# Mutations in a minibinder against colicin type 7

The target is colicin type 7 (Cja) from Enterobacterales.

Target sequence: MNTVQAWAAPLFWGPWVNLRGHTGSSVYTVSFETESTAPSSFDVEIEYATETHMQLVYTQGPGEFQISNNNGTGTDRIRFKSHTVGQVIKVNF

Starting binder sequence: QTVREFRNQILKLHEYMKEVLSPKFVKNMSVKSVDEFQKDFEDFMKKAKKKAKRIGKGSKEAKELEKLMDRIVKDIKKRFKEAREWLRNQ

The predicted pose of the binder on its target:
């Protein structure tokens, strides 16, 4: 399991961070939660190595998404946009 | 929203950008993602300057905020360059 910190920018997208690299299909779960002590709301965008995009809306607590149907060579990526203030997101994958 | 409140938001954003462009966060990025992030930041700041003009209606406070925004963009562009250099040396 890998753990990285990402940033959810306030009202614009934070930087993409890398998830897993793969040469074919890969099935895994990415989880994400704010490191803030207050409940938080943010958008999540996941880009597969195939450049297929998934966008999620997350409003509080830990969230997770199972990555599948990502057949291709390359690295999946994730980024965050806060609905309020900028915050650090802990990402596990 | 007042010019003063918006100025405080912009100052807070500046502090976040300095932290996010430090090695702690940049280590999880690629040069490509730094470039994409810089475009998003610059686009946001262009919209922010238009907002400052709209809410300030030419006031001295708004003009000073626009100058502050220009200084912040200049500083953060330098930090984007440094982040890319750091990544290339990894």
């Amino acid at each position: 399991m890998n753990t990285v910190q990402a940033w959810a920018a306030p009202l614009f997208w934070g930087p993409w961070v890398n998830l897993r690299g793969h040469t074919g299909s890969s099935v895994y779960t990415v989880s994400f939660e704010t490191e803030s002590t207050a409940p938080s709301s943010f958008d999540v965008e996941i880009e597969y190595a195939t450049e297929t995009h998934m966008q999620l809306v997350y409003t509080q607590g830990p969230g997770e998404f199972q990555i599948s149907n990502n057949n291709g060579t390359g690295t999946d990526r994730i980024r965050f946009k806060s609905h309020t203030v900028g915050q650090v997101i802990k990402v596990n994958f | 929203q007042t010019v003063r409140e918006f100025r405080n938001q912009i100052l807070k954003l500046h502090e976040y950008m300095k932290e996010v462009l430090s090695p702690k966060f940049v280590k999880n990025m690629s040069v490509k993602s730094v470039d994409e992030f810089q475009k998003d930041f610059e686009d946001f700041m262009k919209k922010a300057k238009k907002k400052a003009k709209r809410i300030g209606k030419g006031s001295k406070e708004a003009k000073e905020l626009e100058k502050l925004m220009d200084r912040i963009v200049k500083d953060i562009k330098k930090r984007f360059k440094e982040a890319r250099e750091w990544l290339r040396n990894q």

All structures and outcomes described here come from computational prediction, not from measurement.

## 1. Lys32Glu

Binder Lys32, in helix 3, lies near the target's Arg77, which is also positively charged. Replacing it with glutamate lowers predicted affinity, and the starting design is kept. Glu32 finds no stable partner, and binder Asn28 loses its hydrogen bond to the backbone of target Gln5. Reversing the charge apparently creates no salt bridge to offset that loss.

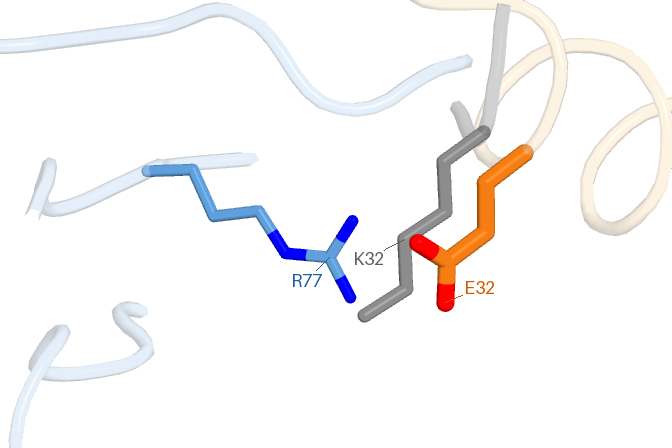
Lys32Glu beside target Arg77, with the old side chain in gray, the new one in orange and the target in blue. The close-ups each come from a single predicted structure, whose polar contacts are dashed; a bond that most other predictions lack is treated as absent in the text.

## 2. Phe44Thr

Threonine replaces Phe44, a helix 3 residue that rests against target Phe12. The design scores far below the start and is dropped. It cannot be placed reliably on the target, possibly because a small polar side chain cannot reproduce the contact between aromatic rings.

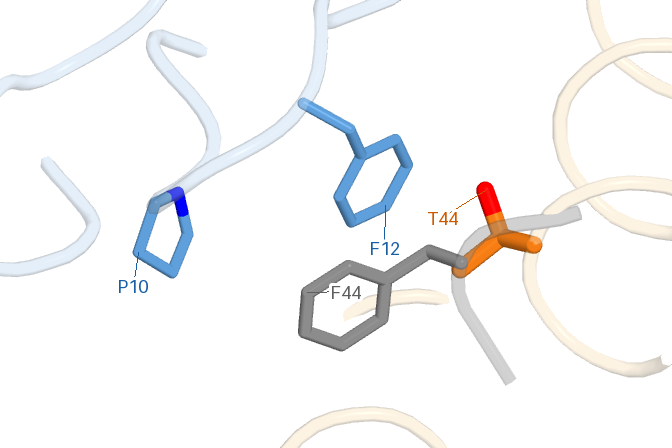
Phe44Thr with target Pro10 and Phe12.

## 3. Glu36Tyr

Glu36, in binder helix 3, lies against target Trp16, hydrogen-bonds to it and forms a salt bridge with target Arg77. With tyrosine here, computed binding goes down sharply, so glutamate stays. No dependable binding mode emerges. Losing the negative charge is a likely cause, and the ring's bulk may add to it.

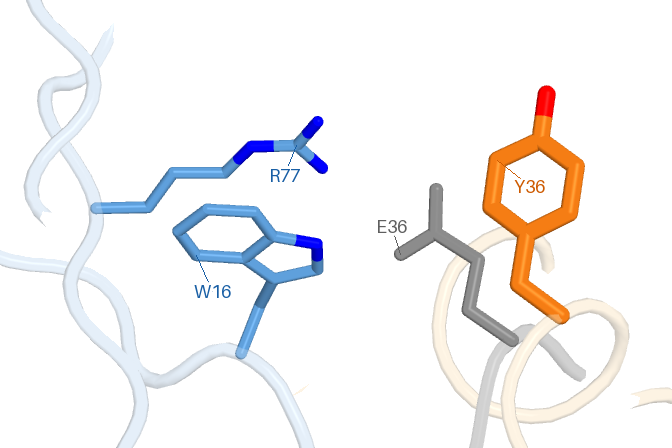
Glu36Tyr with target Trp16 and Arg77.

## 4. Phe37Asp

Aspartate replaces Phe37, which reaches from helix 3 to target Trp7, Phe12, Gly14 and Pro15. The mutant is predicted to bind far more weakly and is discarded. Its position on the target is uncertain, but a short, charged side chain is probably costly to bury against this nonpolar surface.

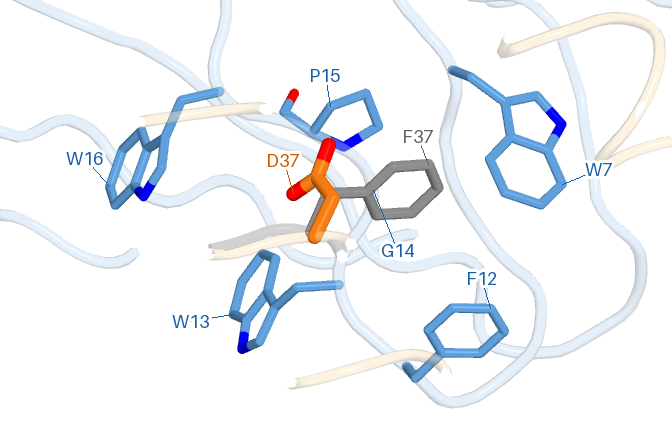
Phe37Asp, laid onto the earlier design's pose, with target Trp7, Phe12, Gly14 and Pro15.

## 5. Ser33Met

Binder Ser33, in helix 3, touches target Trp16 and hydrogen-bonds to its backbone. The methionine mutant scores below the start, so serine is retained. Met33 still touches Trp16 but has no hydroxyl to make the bond, which may explain the decline. Binder Asn28 also loses contact with target Val4 and Gln5.

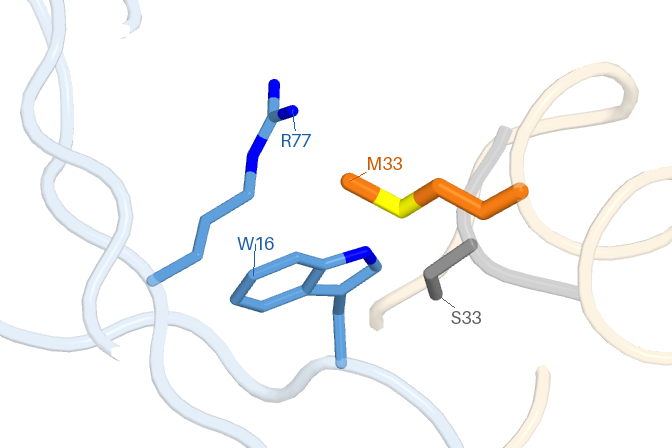
Ser33Met with target Trp16 and Arg77.

## 6. Glu36Gln

Glutamine keeps the shape of binder Glu36, the partner of target Trp16 and Arg77, but removes its charge. Predicted affinity is much lower, and the mutation is set aside. Gln36 loses both partners and only grazes target Arg79. Although binder Ser33 gains a hydrogen bond to Arg77, binder Phe25 and Asn28 shed contacts. So large an effect from so similar a side chain suggests that the carboxylate itself matters.

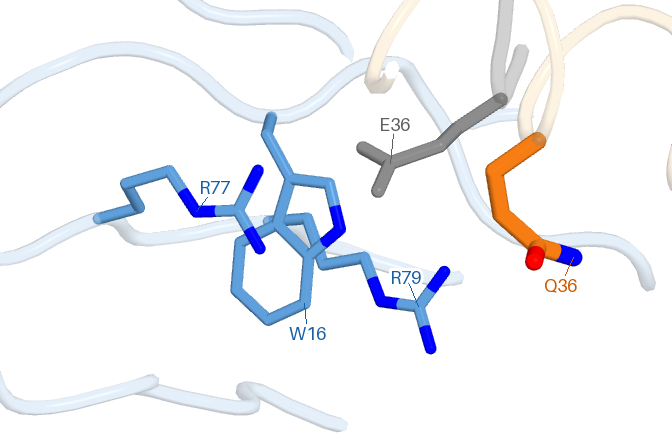
Glu36Gln with target Trp16, Arg77 and Arg79.

## 7. Glu36Val

Short, branched valine now takes the place of binder Glu36 beside target Trp16 and Arg77. This design is predicted to bind far worse than the start and is not kept. The complex is too uncertain to interpret, though valine, like tyrosine and glutamine, lacks the charge that Arg77 seems to require.

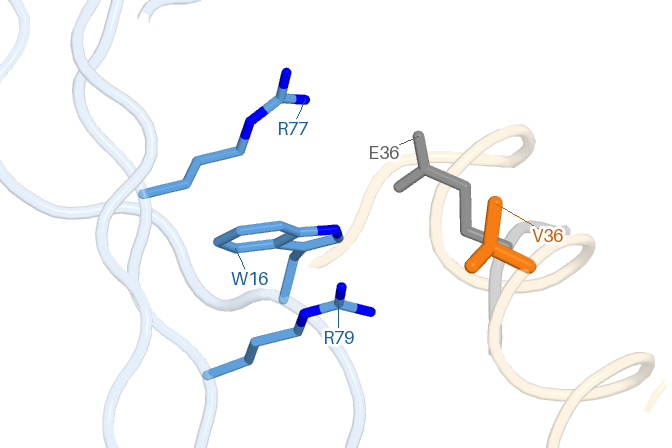
Glu36Val with target Trp16, Arg77 and Arg79.

## 8. Asp40Gln

Asp40, in binder helix 3, forms a salt bridge with target Arg79. Computed binding goes down when it becomes glutamine, so aspartate remains. Gln40 touches target Phe12 instead, nearby nonpolar contacts shift, and binder Glu36 loses its hydrogen bond to target Trp16. The new packing apparently does not repay the lost charge pair.

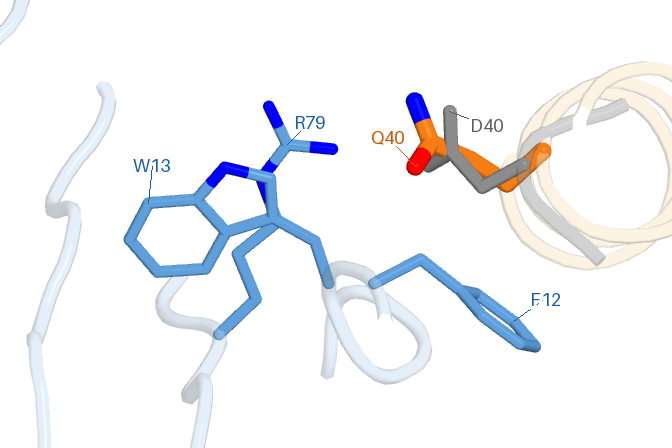
Asp40Gln with target Phe12, Trp13 and Arg79.

## 9. Asp40His

Histidine replaces the same binder aspartate opposite target Arg79. The result scores far below the start, which is still the best design so far. His40 hydrogen-bonds to that arginine, but the salt bridge is gone, as is the one between binder Glu36 and target Arg77. Both mutations at position 40 point to a preference for negative charge that a hydrogen bond does not satisfy.

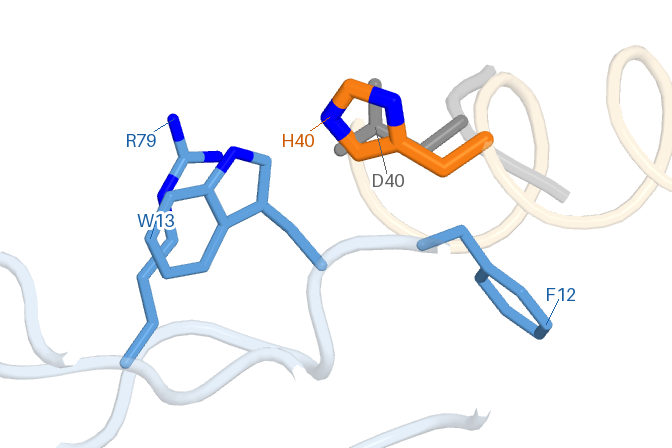
Asp40His with target Phe12, Trp13 and Arg79.

## 10. Phe37Arg

Binder Phe37, seated against target Trp7, Phe12, Gly14 and Pro15, becomes arginine. Predicted affinity is far lower, and phenylalanine is retained. As with aspartate, no reliable complex is found, suggesting that this patch tolerates neither sign of charge in place of the ring.

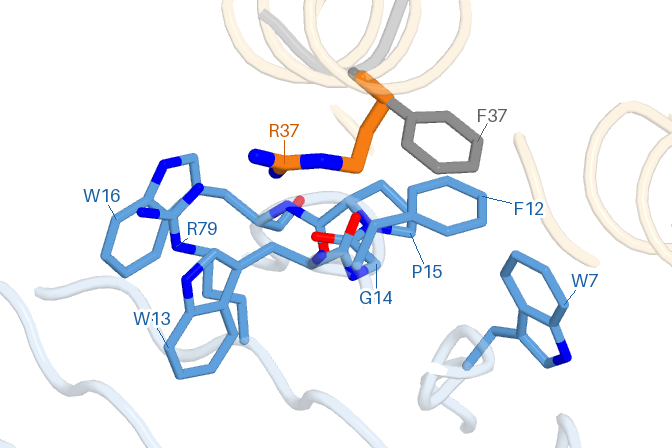
Phe37Arg, laid onto the earlier design's pose, with target Trp7, Phe12, Gly14 and Pro15.

## 11. Ile76Met

Methionine replaces Ile76, in binder helix 4, which has no persistent contact with the target. The mutant is predicted to bind more tightly and becomes the best design so far. Met76 makes no lasting contact either, so the interface does not explain the gain. Its flexible side chain might fit better among the binder's helices.

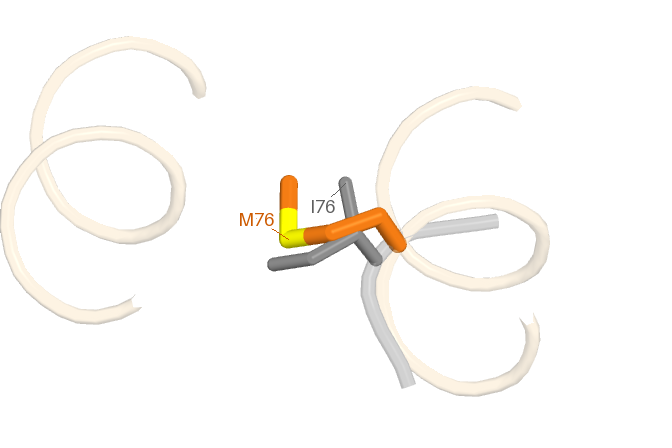
Ile76Met, with no target residue near enough to draw.

## 12. Phe37Arg with Met76

In the Met76 design, binder Phe37 touches target Trp7, Gly14 and Pro15. Mutating it to arginine sends computed binding steeply down, and the change is discarded. Again the binder cannot be placed with confidence, so the apparent need for a nonpolar side chain persists.

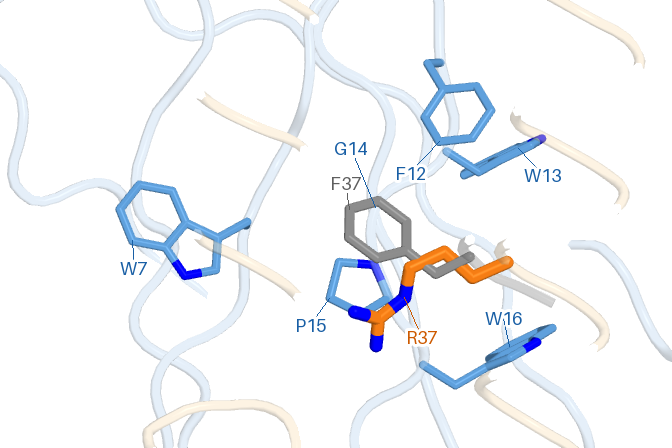
Phe37Arg with target Trp7, Phe12, Gly14 and Pro15.

## 13. Arg79Tyr

The binder's own Arg79, in helix 4, has no stable target contact and is changed to tyrosine. Predicted affinity is much higher, and the best design so far now carries Met76 and Tyr79. The tyrosine does not engage the target steadily either. An effect on the binder's fold is possible, but the contacts offer no explanation.

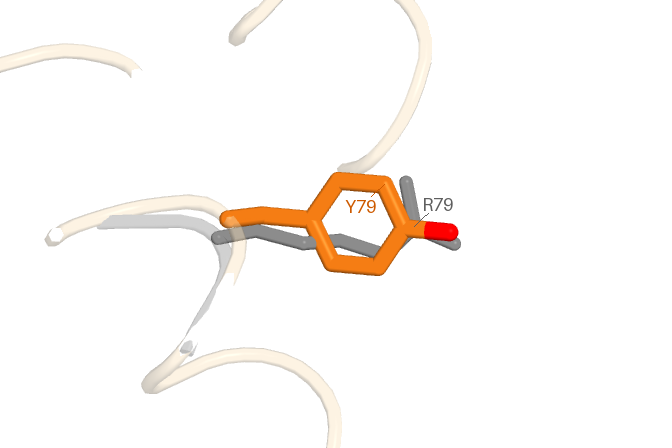
Binder Arg79Tyr, with no target residue near enough to draw.

## 14. Leu13Lys

Lysine replaces Leu13, a helix 1 residue lying against target Trp7, Pro10 and Phe12. The mutant scores far below the best design so far and is dropped. Lys13 still touches Phe12 and hydrogen-bonds to the Pro10 backbone, but it has no contact with Trp7, which binder Met17 and Phe37 also lose. The charge probably disturbs this hydrophobic cluster.

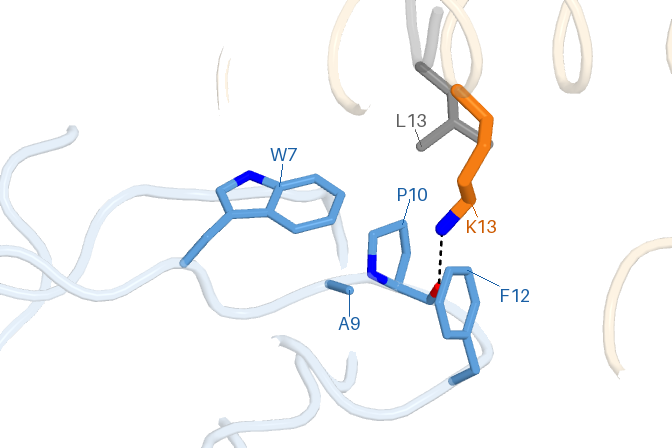
Leu13Lys with target Trp7, Ala9, Pro10 and Phe12.

## 15. Met29His

Binder Met29, in the loop before helix 3, rests on target Pro15. With histidine here, the design is predicted to bind much worse, so methionine stays. His29 keeps that contact, reaches target Val17 and hydrogen-bonds to the backbone of target Trp16. Meanwhile, binder Asn28 loses Val17 and binder Ser33 loses its bond to the Trp16 backbone. Histidine thus seems to gain contacts at its neighbors' expense.

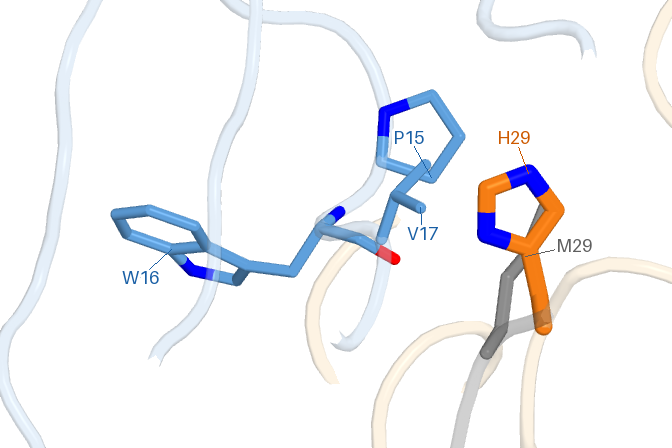
Met29His with target Pro15, Trp16 and Val17.

## 16. Met76Ile

Binder Met76, which has no steady partner on the target, reverts to isoleucine while Tyr79 remains. Computed binding goes down greatly, and methionine is kept. Ile76 likewise lacks a target partner, but binder Leu13 loses contact with target Trp7. Met76 therefore still matters alongside Tyr79, perhaps by helping to position helix 1.

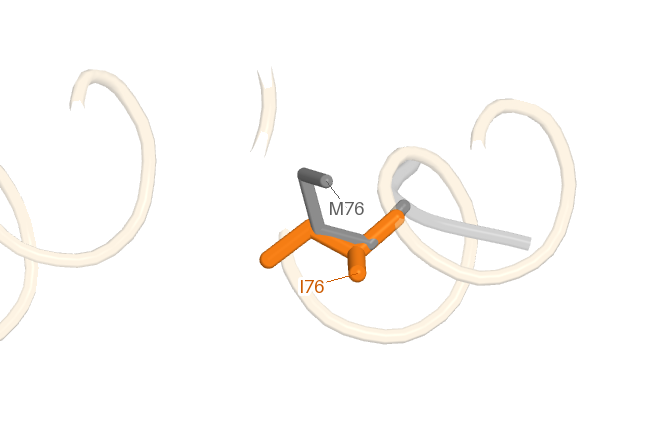
Met76Ile, with no target residue near enough to draw.

## 17. Phe25Asn

Asparagine replaces Phe25, in binder helix 2, which covers target Gln5, Ala6 and Val88. The mutant is predicted to bind far more weakly and is not adopted. Asn25 touches target Trp7 instead, while binder Leu13 and Met17 lose that ring. Binder Tyr16 gains hydrogen bonds to the backbone of target Ala8 and Ala9, but these apparently cannot replace the lost packing.

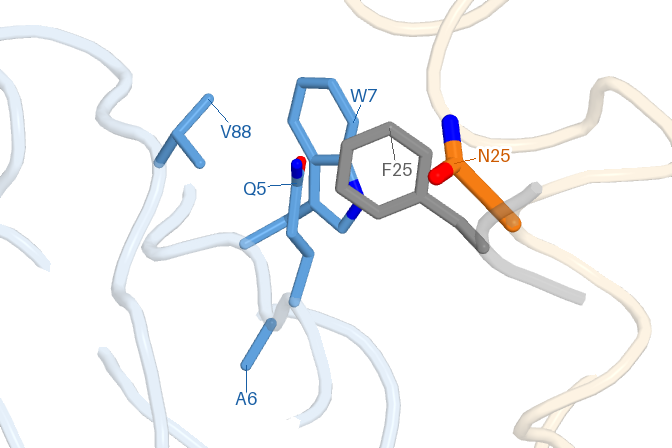
Phe25Asn with target Gln5, Ala6, Trp7 and Val88.

## What the predictions favor

The best design overall is design 13, which combines Ile76Met with Arg79Tyr and scores far above the start.

Final binder sequence: QTVREFRNQILKLHEYMKEVLSPKFVKNMSVKSVDEFQKDFEDFMKKAKKKAKRIGKGSKEAKELEKLMDRIVKDMKKYFKEAREWLRNQ

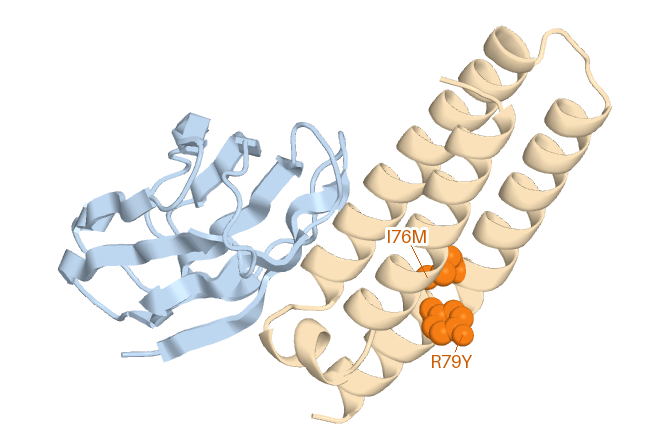
The final complex, with the target in pale blue, the binder in pale orange and the side chains of Ile76Met and Arg79Tyr as orange spheres.

The predictions favor a nonpolar binder face: leucine at 13 and phenylalanine at 37 and 44 over target Trp7, Pro10, Phe12 and Pro15, methionine at 29 against Pro15, and phenylalanine at 25 over target Gln5, Ala6 and Val88. Binder Tyr16, Met17, Val20 and Phe41 extend this face, although no mutation tests them.

Beside it, the favored polar residues are binder Ser33, bonding to the backbone of target Trp16, and binder Glu36 and Asp40, pairing with target Arg77 and Arg79. Outside the interface, binder Met76 and Tyr79 supply the predicted gains, for reasons that remain uncertain.

The predictions argue against neutralizing either acid, reversing the charge of binder Lys32, putting charged or small polar side chains into the nonpolar face, or adding contacts that displace existing ones.